# Two helices on a tryptophan ringed by charge: designing a binder for RecX

The target is the regulatory protein RecX from Cannabaceae, possibly one domain of it. RecX proteins are best known as regulators of the recombinase RecA.

The site poses a mixed chemical problem. Greasy side chains and a tryptophan offer surface to bury, but lysines, an arginine, histidines and a few acids surround them. A binder must cover the greasy part while giving the charged and polar groups suitable partners.

Target: MENLINIKESSHGLSKLSMDRLFVQASKQWLRSRDAPKETRKTRIIRWLHYRGFSWDVISSIVKRLESSDPT

Starting binder: MSQKQRILRRGKRLRRLLRPYMTERIFNDFKKVIDLVENAPEGDDSSLSSHAIQIDFLTEYAERAKARKLAAQ

This is the structural model for those sequences.
């Protein structure tokens, strides 16, 4: 009988589901700044995610995804 | 000099100059962001822009620590 151990993968980043949920939340914040210059929008999102404690790998992924979904 | 090389030169200089005022976490984040700039795909200006913003935040934290230390002398 095998022992099933839930190994939390916290050191490498977030699961796909957690990333999708974070992206949804970040998208709402991104839309609030839609009238600002792109650099200002990115600074606000990076600051917001940084204060929530996310690593730069996670933050940079989210920002890249936001920019891909918004061609401006 | 390319924007990538400008960001790298600035980031490496700031990391070196501000090292005494960095926590281990800030120093590790500096190393990570510089590594990401070094490995950025050619022509990926949006990623470079985001990395430069992160370097600015890390620099601000280290500069605040420097100012506090100098004020305490």
């Amino acid at each position: 009988m095998e022992n099933l151990i839930n190994i939390k993968e916290s050191s490498h980043g977030l699961s796909k589901l957690s990333m999708d949920r974070l992206f949804v939340q970040a998208s709402k914040q991104w839309l609030r700044s839609r009238d600002a210059p792109k650099e200002t929008r990115k600074t606000r999102i990076i600051r917001w995610l940084h204060y929530r404690g996310f690593s730069w790998d996670v933050i940079s992924s989210i920002v890249k995804r936001l920019e891909s979904s918004d061609p401006t | 000099m390319s924007q990538k090389q400008r960001i790298l030169r600035r980031g490496k200089r700031l990391r070196r100059l501000l090292r005494p005022y960095m926590t281990e976490r800030i120093f590790n984040d500096f190393k990570k962001v510089i590594d990401l700039v070094e490995n950025a795909p050619e022509g990926d200006d949006s990623s470079l822009s985001s990395h430069a913003i992160q370097i600015d935040f890390l620099t601000e934290y280290a500069e605040r620590a420097k100012a506090r230390k100098l004020a305490a002398q």

The binder is a small helical protein. Its helix 2 starts out near W56 and D57 of the target, while helix 3 runs along K42, I46, R47 and W56. Every structure and outcome here is computed by a prediction model; none has been tested in the lab.

Each step changes the best design so far, the incumbent, and a mutation is carried forward only if the result is predicted to be better.

## Helix 2 and the start of helix 3

Step 1 combines R25→Q and H51→K. On helix 2, R25 only grazes the target's G53. On helix 3, H51 lies against W56 and H-bonds to it. The pair is predicted to destabilize the complex strongly, so the starting design remains the incumbent. The model no longer settles on a clear placement for the binder, so there are no new contacts to interpret. Replacing an aromatic ring beside W56 with a flexible, charged chain may contribute, but the two mutations are not separated.

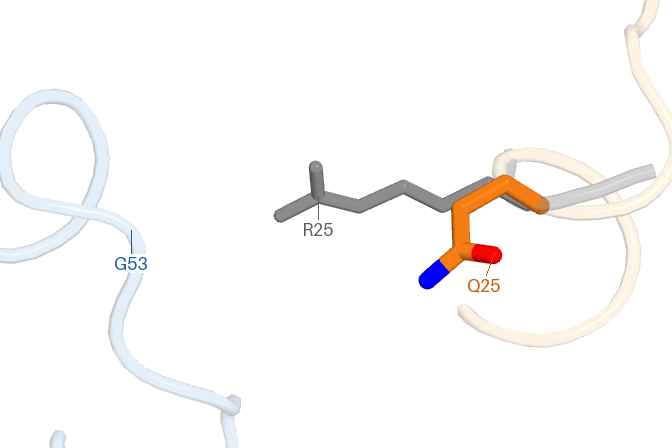
R25→Q near the target's G53, with the old side chain in gray, the new one in orange and the target in blue. Only one of the repeated predictions is pictured each time, with dashes for its possible hydrogen bonds; the discussion ignores those that don't recur across predictions.

Step 2 is S49→K alone. S49, on helix 3, H-bonds to the target's E39 and K42. The mutation is expected to reduce affinity, and the incumbent stays. The binder's placement becomes uncertain again. A likely reason is that a long, positive side chain crowds and repels K42, even with E39 nearby.

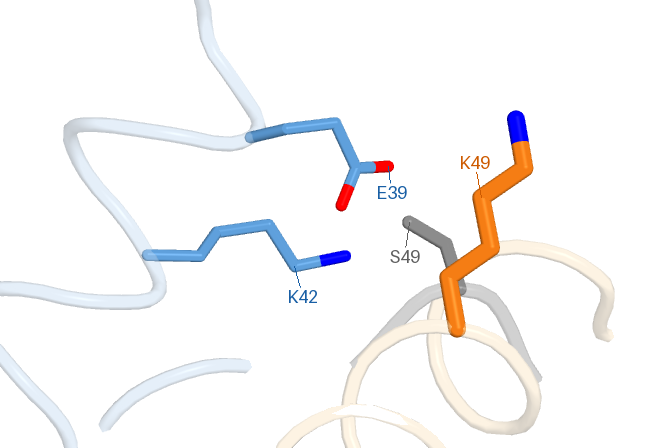
S49→K beside the target's E39 and K42.

## Around W56 and K42

Step 3 pairs K32→E with Q54→Y. K32, on helix 2, forms a salt bridge with the target's D57; Q54, on helix 3, rests against W56. Together they are predicted to stabilize the complex, and both are carried forward. Y54 now covers I46, H50 and W56 and H-bonds to H50. E32 gives up the salt bridge and only brushes K8. Elsewhere, the binder's E60 gains a salt bridge with R47, while S49 loses its H-bond to E39 and F57 its contact with I46. The broad aromatic surface of Y54 probably helps, though the pair was not split.

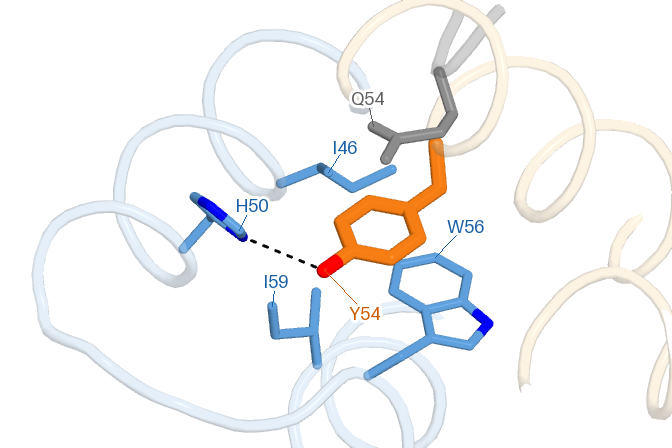
Q54→Y among the target's I46, H50, W56 and I59.

Step 4 tries R25→A and S46→T. In the new incumbent, R25 lightly touches N3, H50, G53 and F54. S46, at the start of helix 3, makes a backbone H-bond to K42 and another H-bond to E67. The outcome is a large predicted loss of affinity, and neither mutation is kept. A25 reaches nothing reliably. T46 keeps the backbone H-bond but merely rests against E67. The whole pose shifts, V33 leaves W56, and Y54 loses I46 and its H-bond to H50. Alanine's short side chain may leave helix 2 poorly anchored, but T46 could equally be involved.

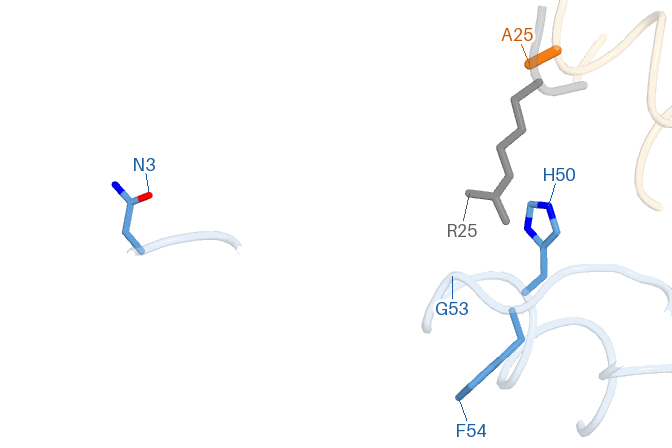
R25→A near the target's N3, H50, G53 and F54.

Step 5 combines E32→F and S50→G. E32 has only its faint contact with K8, whereas S50, on helix 3, H-bonds to K42 and touches W56. The complex is predicted to be strongly destabilized, so the incumbent holds. No dependable pose emerges. Glycine has no side chain to replace serine's polar group, which is one possible cause; this pair alone cannot settle it.

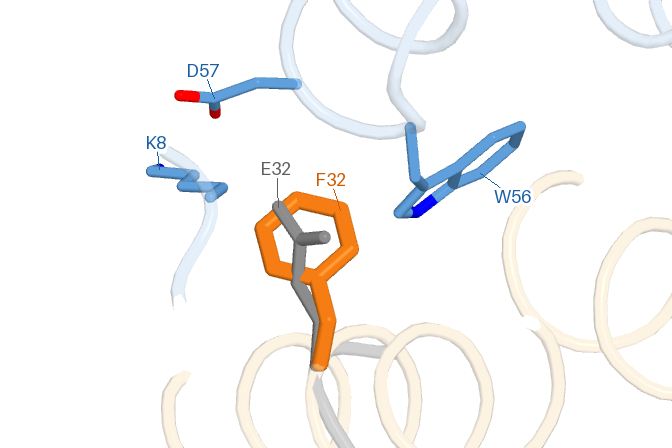
E32→F near the target's K8, W56 and D57.

Step 6 changes the same serine by itself: S50→V. The contacts at stake are again the H-bond to K42 and the packing against W56. Affinity is expected to fall sharply, and S50 stays. The pose is again uncertain. Valine is greasy and cannot H-bond through its side chain, so the lost polar partner for K42 is a reasonable explanation, and one that also fits glycine.

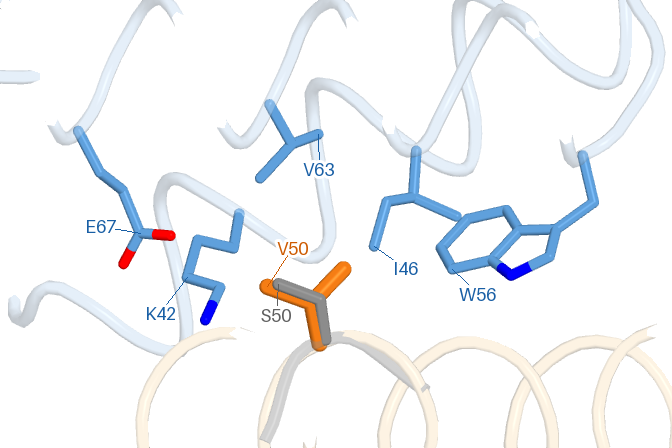
S50→V near the target's K42, I46, W56, V63 and E67.

Step 7 brings together E32→K and H51→F. E32 barely meets K8; H51 packs against W56 and H-bonds to it. This combination is predicted to weaken binding greatly, and the incumbent is unchanged. K32 does recover the salt bridge with D57, but F51 finds no steady partner. The pose shifts: Y61 gains H50, while Y54 loses it and S50 moves off W56. The regained salt bridge evidently does not make up for the other changes, whose cause remains unclear.

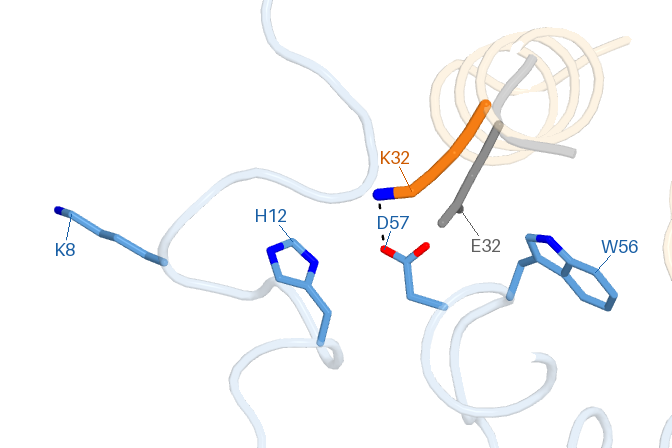
E32→K near the target's K8, H12, W56 and D57.

## Helix 2 and the greasy patch at I46

Step 8 joins E32→D to I53→M. E32 is still near K8, and I53, on helix 3, packs against E39, K42, T43 and I46. The pair is expected to reduce affinity and is dropped. D32 has no steady contact, and M53 keeps its neighbors except I46. R25 gains contacts with G53 and the backbone of F54, but D44 loses its salt bridge with K64, and S46 its H-bonds to K42 and E67. Losing greasy contact with I46 may matter, among several changes.

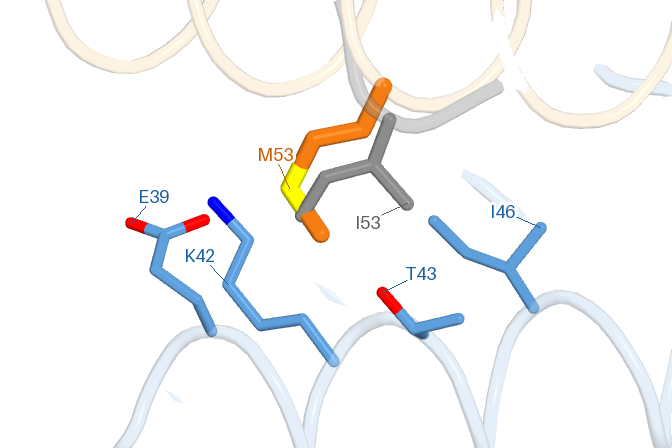
I53→M against the target's E39, K42, T43 and I46.

Step 9 is a single mutation, F30→M, on helix 2. F30 has no steady contact with the target. The change is predicted to stabilize the complex, and M30 joins the incumbent. M30 does not touch the target either, so the contacts do not explain the gain.

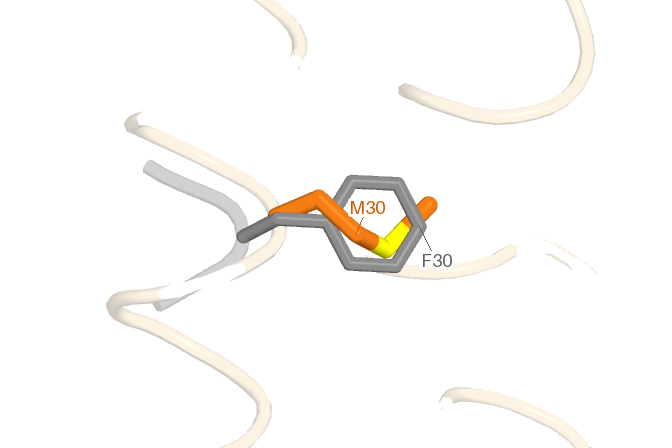
F30→M on helix 2, with no target residue close enough to be drawn.

Step 10 tests E32→P with V33→L. E32 sits near D57, which carries the same negative charge; V33 packs against W56. The complex is predicted to be destabilized, and both original residues stay. P32 makes no steady contact, while L33 still covers W56. Proline generally fits poorly within a helix, which may be the problem, though V33→L is not ruled out.

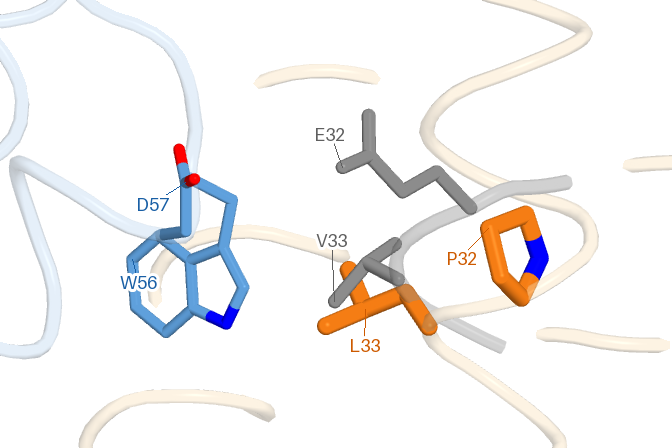
E32→P and V33→L near the target's W56 and D57.

## Both helices around H50 and R47

Step 11 combines L36→D on helix 2 with F57→I on helix 3. L36 only skims W56, and F57 packs against R47 and H50. The pair is expected to enhance affinity, and both mutations are carried forward. D36 now H-bonds to W56 and packs against it, while I57 covers I46 and R47. R25 also gains packing and H-bonds at H50, including one to its backbone. In exchange, S50 leaves W56 and Y54 loses its H-bond to H50. Closer contact with W56 is a plausible contributor, but credit cannot be divided.

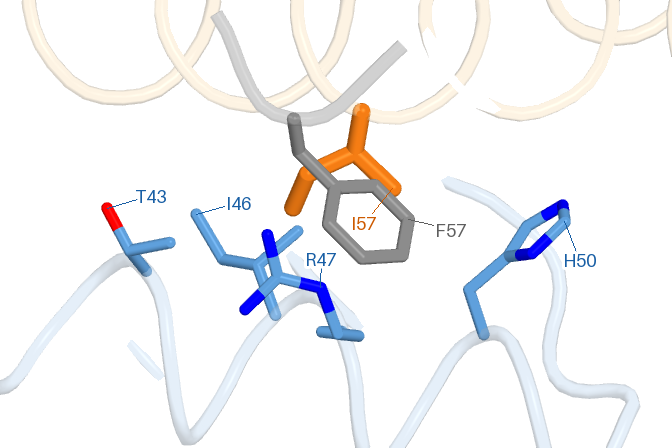
F57→I beside the target's T43, I46, R47 and H50.

Step 12 pairs S46→H with E60→R. S46 holds K42 through its backbone and H-bonds to E67; E60 forms a salt bridge with R47. The prediction is a severe loss of stability, so the incumbent remains. The binder adopts a different pose, in which H46 meets T40 and R60 barely reaches H50. Placing arginine where its charge would repel R47 is a likely part of the trouble, though S46→H may share in it.

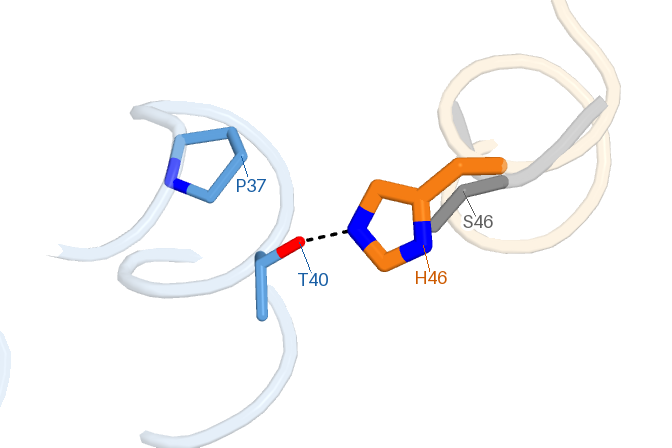
S46→H near the target's P37 and T40.

Step 13 is R25→K alone. R25 H-bonds to H50, both at its backbone and elsewhere, and packs against H50 and G53. Predicted affinity is essentially unchanged, so R25 is retained. K25 barely touches H50. The arginine's extra contacts therefore seem to add little in the model, and a positive side chain of similar length appears to suffice.

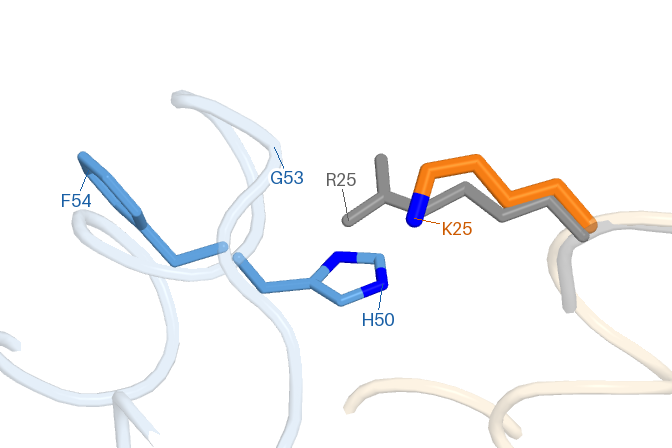
R25→K near the target's H50, G53 and F54.

## The center of helix 3

Step 14 changes two neighbors, I53→M and Y54→I. I53 covers E39, K42, T43 and I46; Y54 spans I46, H50, W56 and I59. Together they are predicted to destabilize the complex strongly, and neither is adopted. The model finds no secure placement. Losing the tyrosine's broad aromatic ring is a plausible reason, with I53→M a possible partner in the loss.

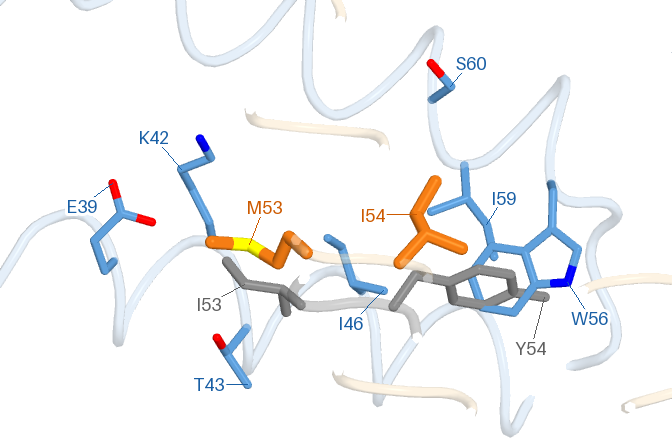
I53→M and Y54→I among the target's E39, K42, T43, I46, W56, I59 and S60.

Step 15 combines E32→K and I57→F. E32 has no steady contact, while I57 packs against I46 and R47. The pair is expected to reduce affinity, leaving the incumbent in place. K32 packs on W56 and bridges to D57, and F57 turns to R47, H50 and Y51. S49 regains E39 and Y54 its H-bond to H50. However, D36 leaves W56 and ends up near the like-charged D57, D29 loses its H-bond to H50, and I53 leaves E39. The loss of I57's greasy contact with I46 may contribute.

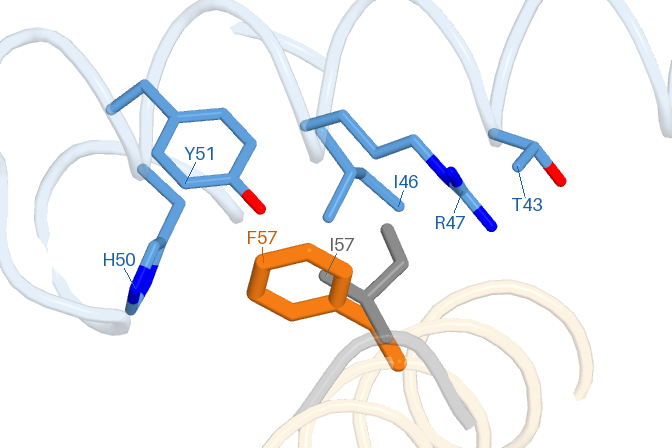
I57→F near the target's T43, I46, R47, H50 and Y51.

Step 16 pairs I57→L with E60→A. I57 still covers I46 and R47, and E60 still bridges to R47. A large drop in predicted affinity follows, and both residues stay. The pose is no longer reliable. Alanine cannot replace the negative charge facing R47, a likely factor, but the leucine's share is unknown.

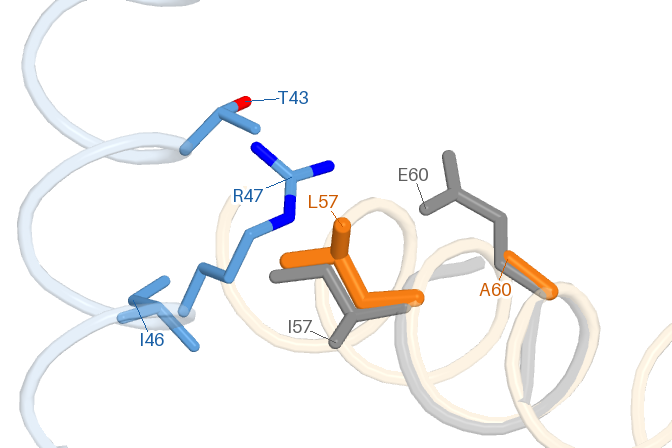
I57→L and E60→A near the target's T43, I46 and R47.

## Helix 2 and helix 3 facing W56

Step 17 introduces two phenylalanines, D36→F and H51→F. D36 H-bonds to W56 and packs against it; H51 packs there too. The pair is predicted to make almost no difference, so the incumbent is kept. F36 covers W56 and D57, and F51 also rests on W56. Aromatic packing may make up for the lost H-bond.

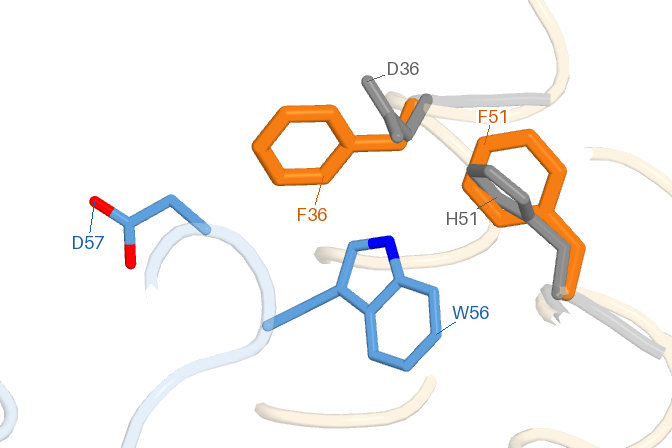
D36→F and H51→F around the target's W56 and D57.

The overall best is therefore the design from step 11, carrying K32→E, Q54→Y, F30→M, L36→D and F57→I. It is expected to bind much more tightly than the starting design.

Final binder: MSQKQRILRRGKRLRRLLRPYMTERIFNDMKEVIDDVENAPEGDDSSLSSHAIYIDILTEYAERAKARKLAAQ

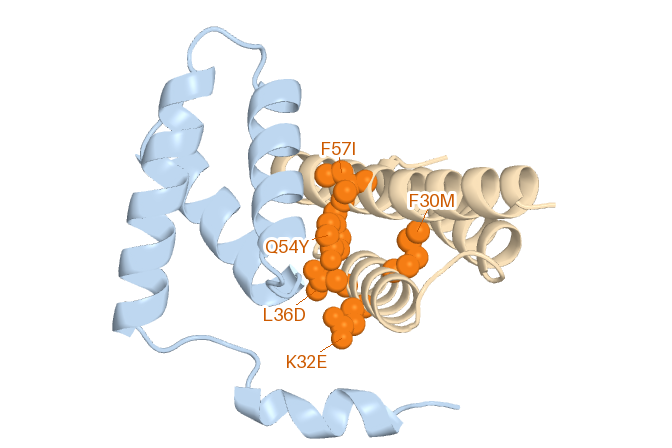
The whole final complex, with the target in pale blue, the binder in pale orange and the side chains that differ from the start as orange spheres.

## What this target wants from a binder

The predictions favor a helix 3 that covers the greasy patch while answering the charges around it. Position 54 favors a large aromatic: tyrosine spans I46, H50, W56 and I59. Positions 53 and 57 favor isoleucine against I46, although every alternative there was tried alongside another mutation.

Small polar residues suit the K42 side. S50 has the clearest support, since valine alone is predicted to be very costly, and lysine alone at position 49 is also unfavorable. S46 meets K42 and E67, but its replacements were never tested alone. At position 60, a negative charge facing R47 looks valuable; the pairs that remove or reverse it both fare badly.

Helix 2 should stay close to W56. V33 packs there, and position 36 seems to accept either aspartate or phenylalanine. Position 25 tolerates lysine in place of arginine, while the pairs that bring in glutamine or alanine do poorly. Position 32 remains unresolved: a salt bridge with D57 is available to lysine, but never comes with a predicted gain. M30 helps without touching the target, for reasons the contacts do not show.

What to avoid, then, is added positive charge beside K42 or R47, greasy replacements for S50, and the loss of the aromatic at position 54.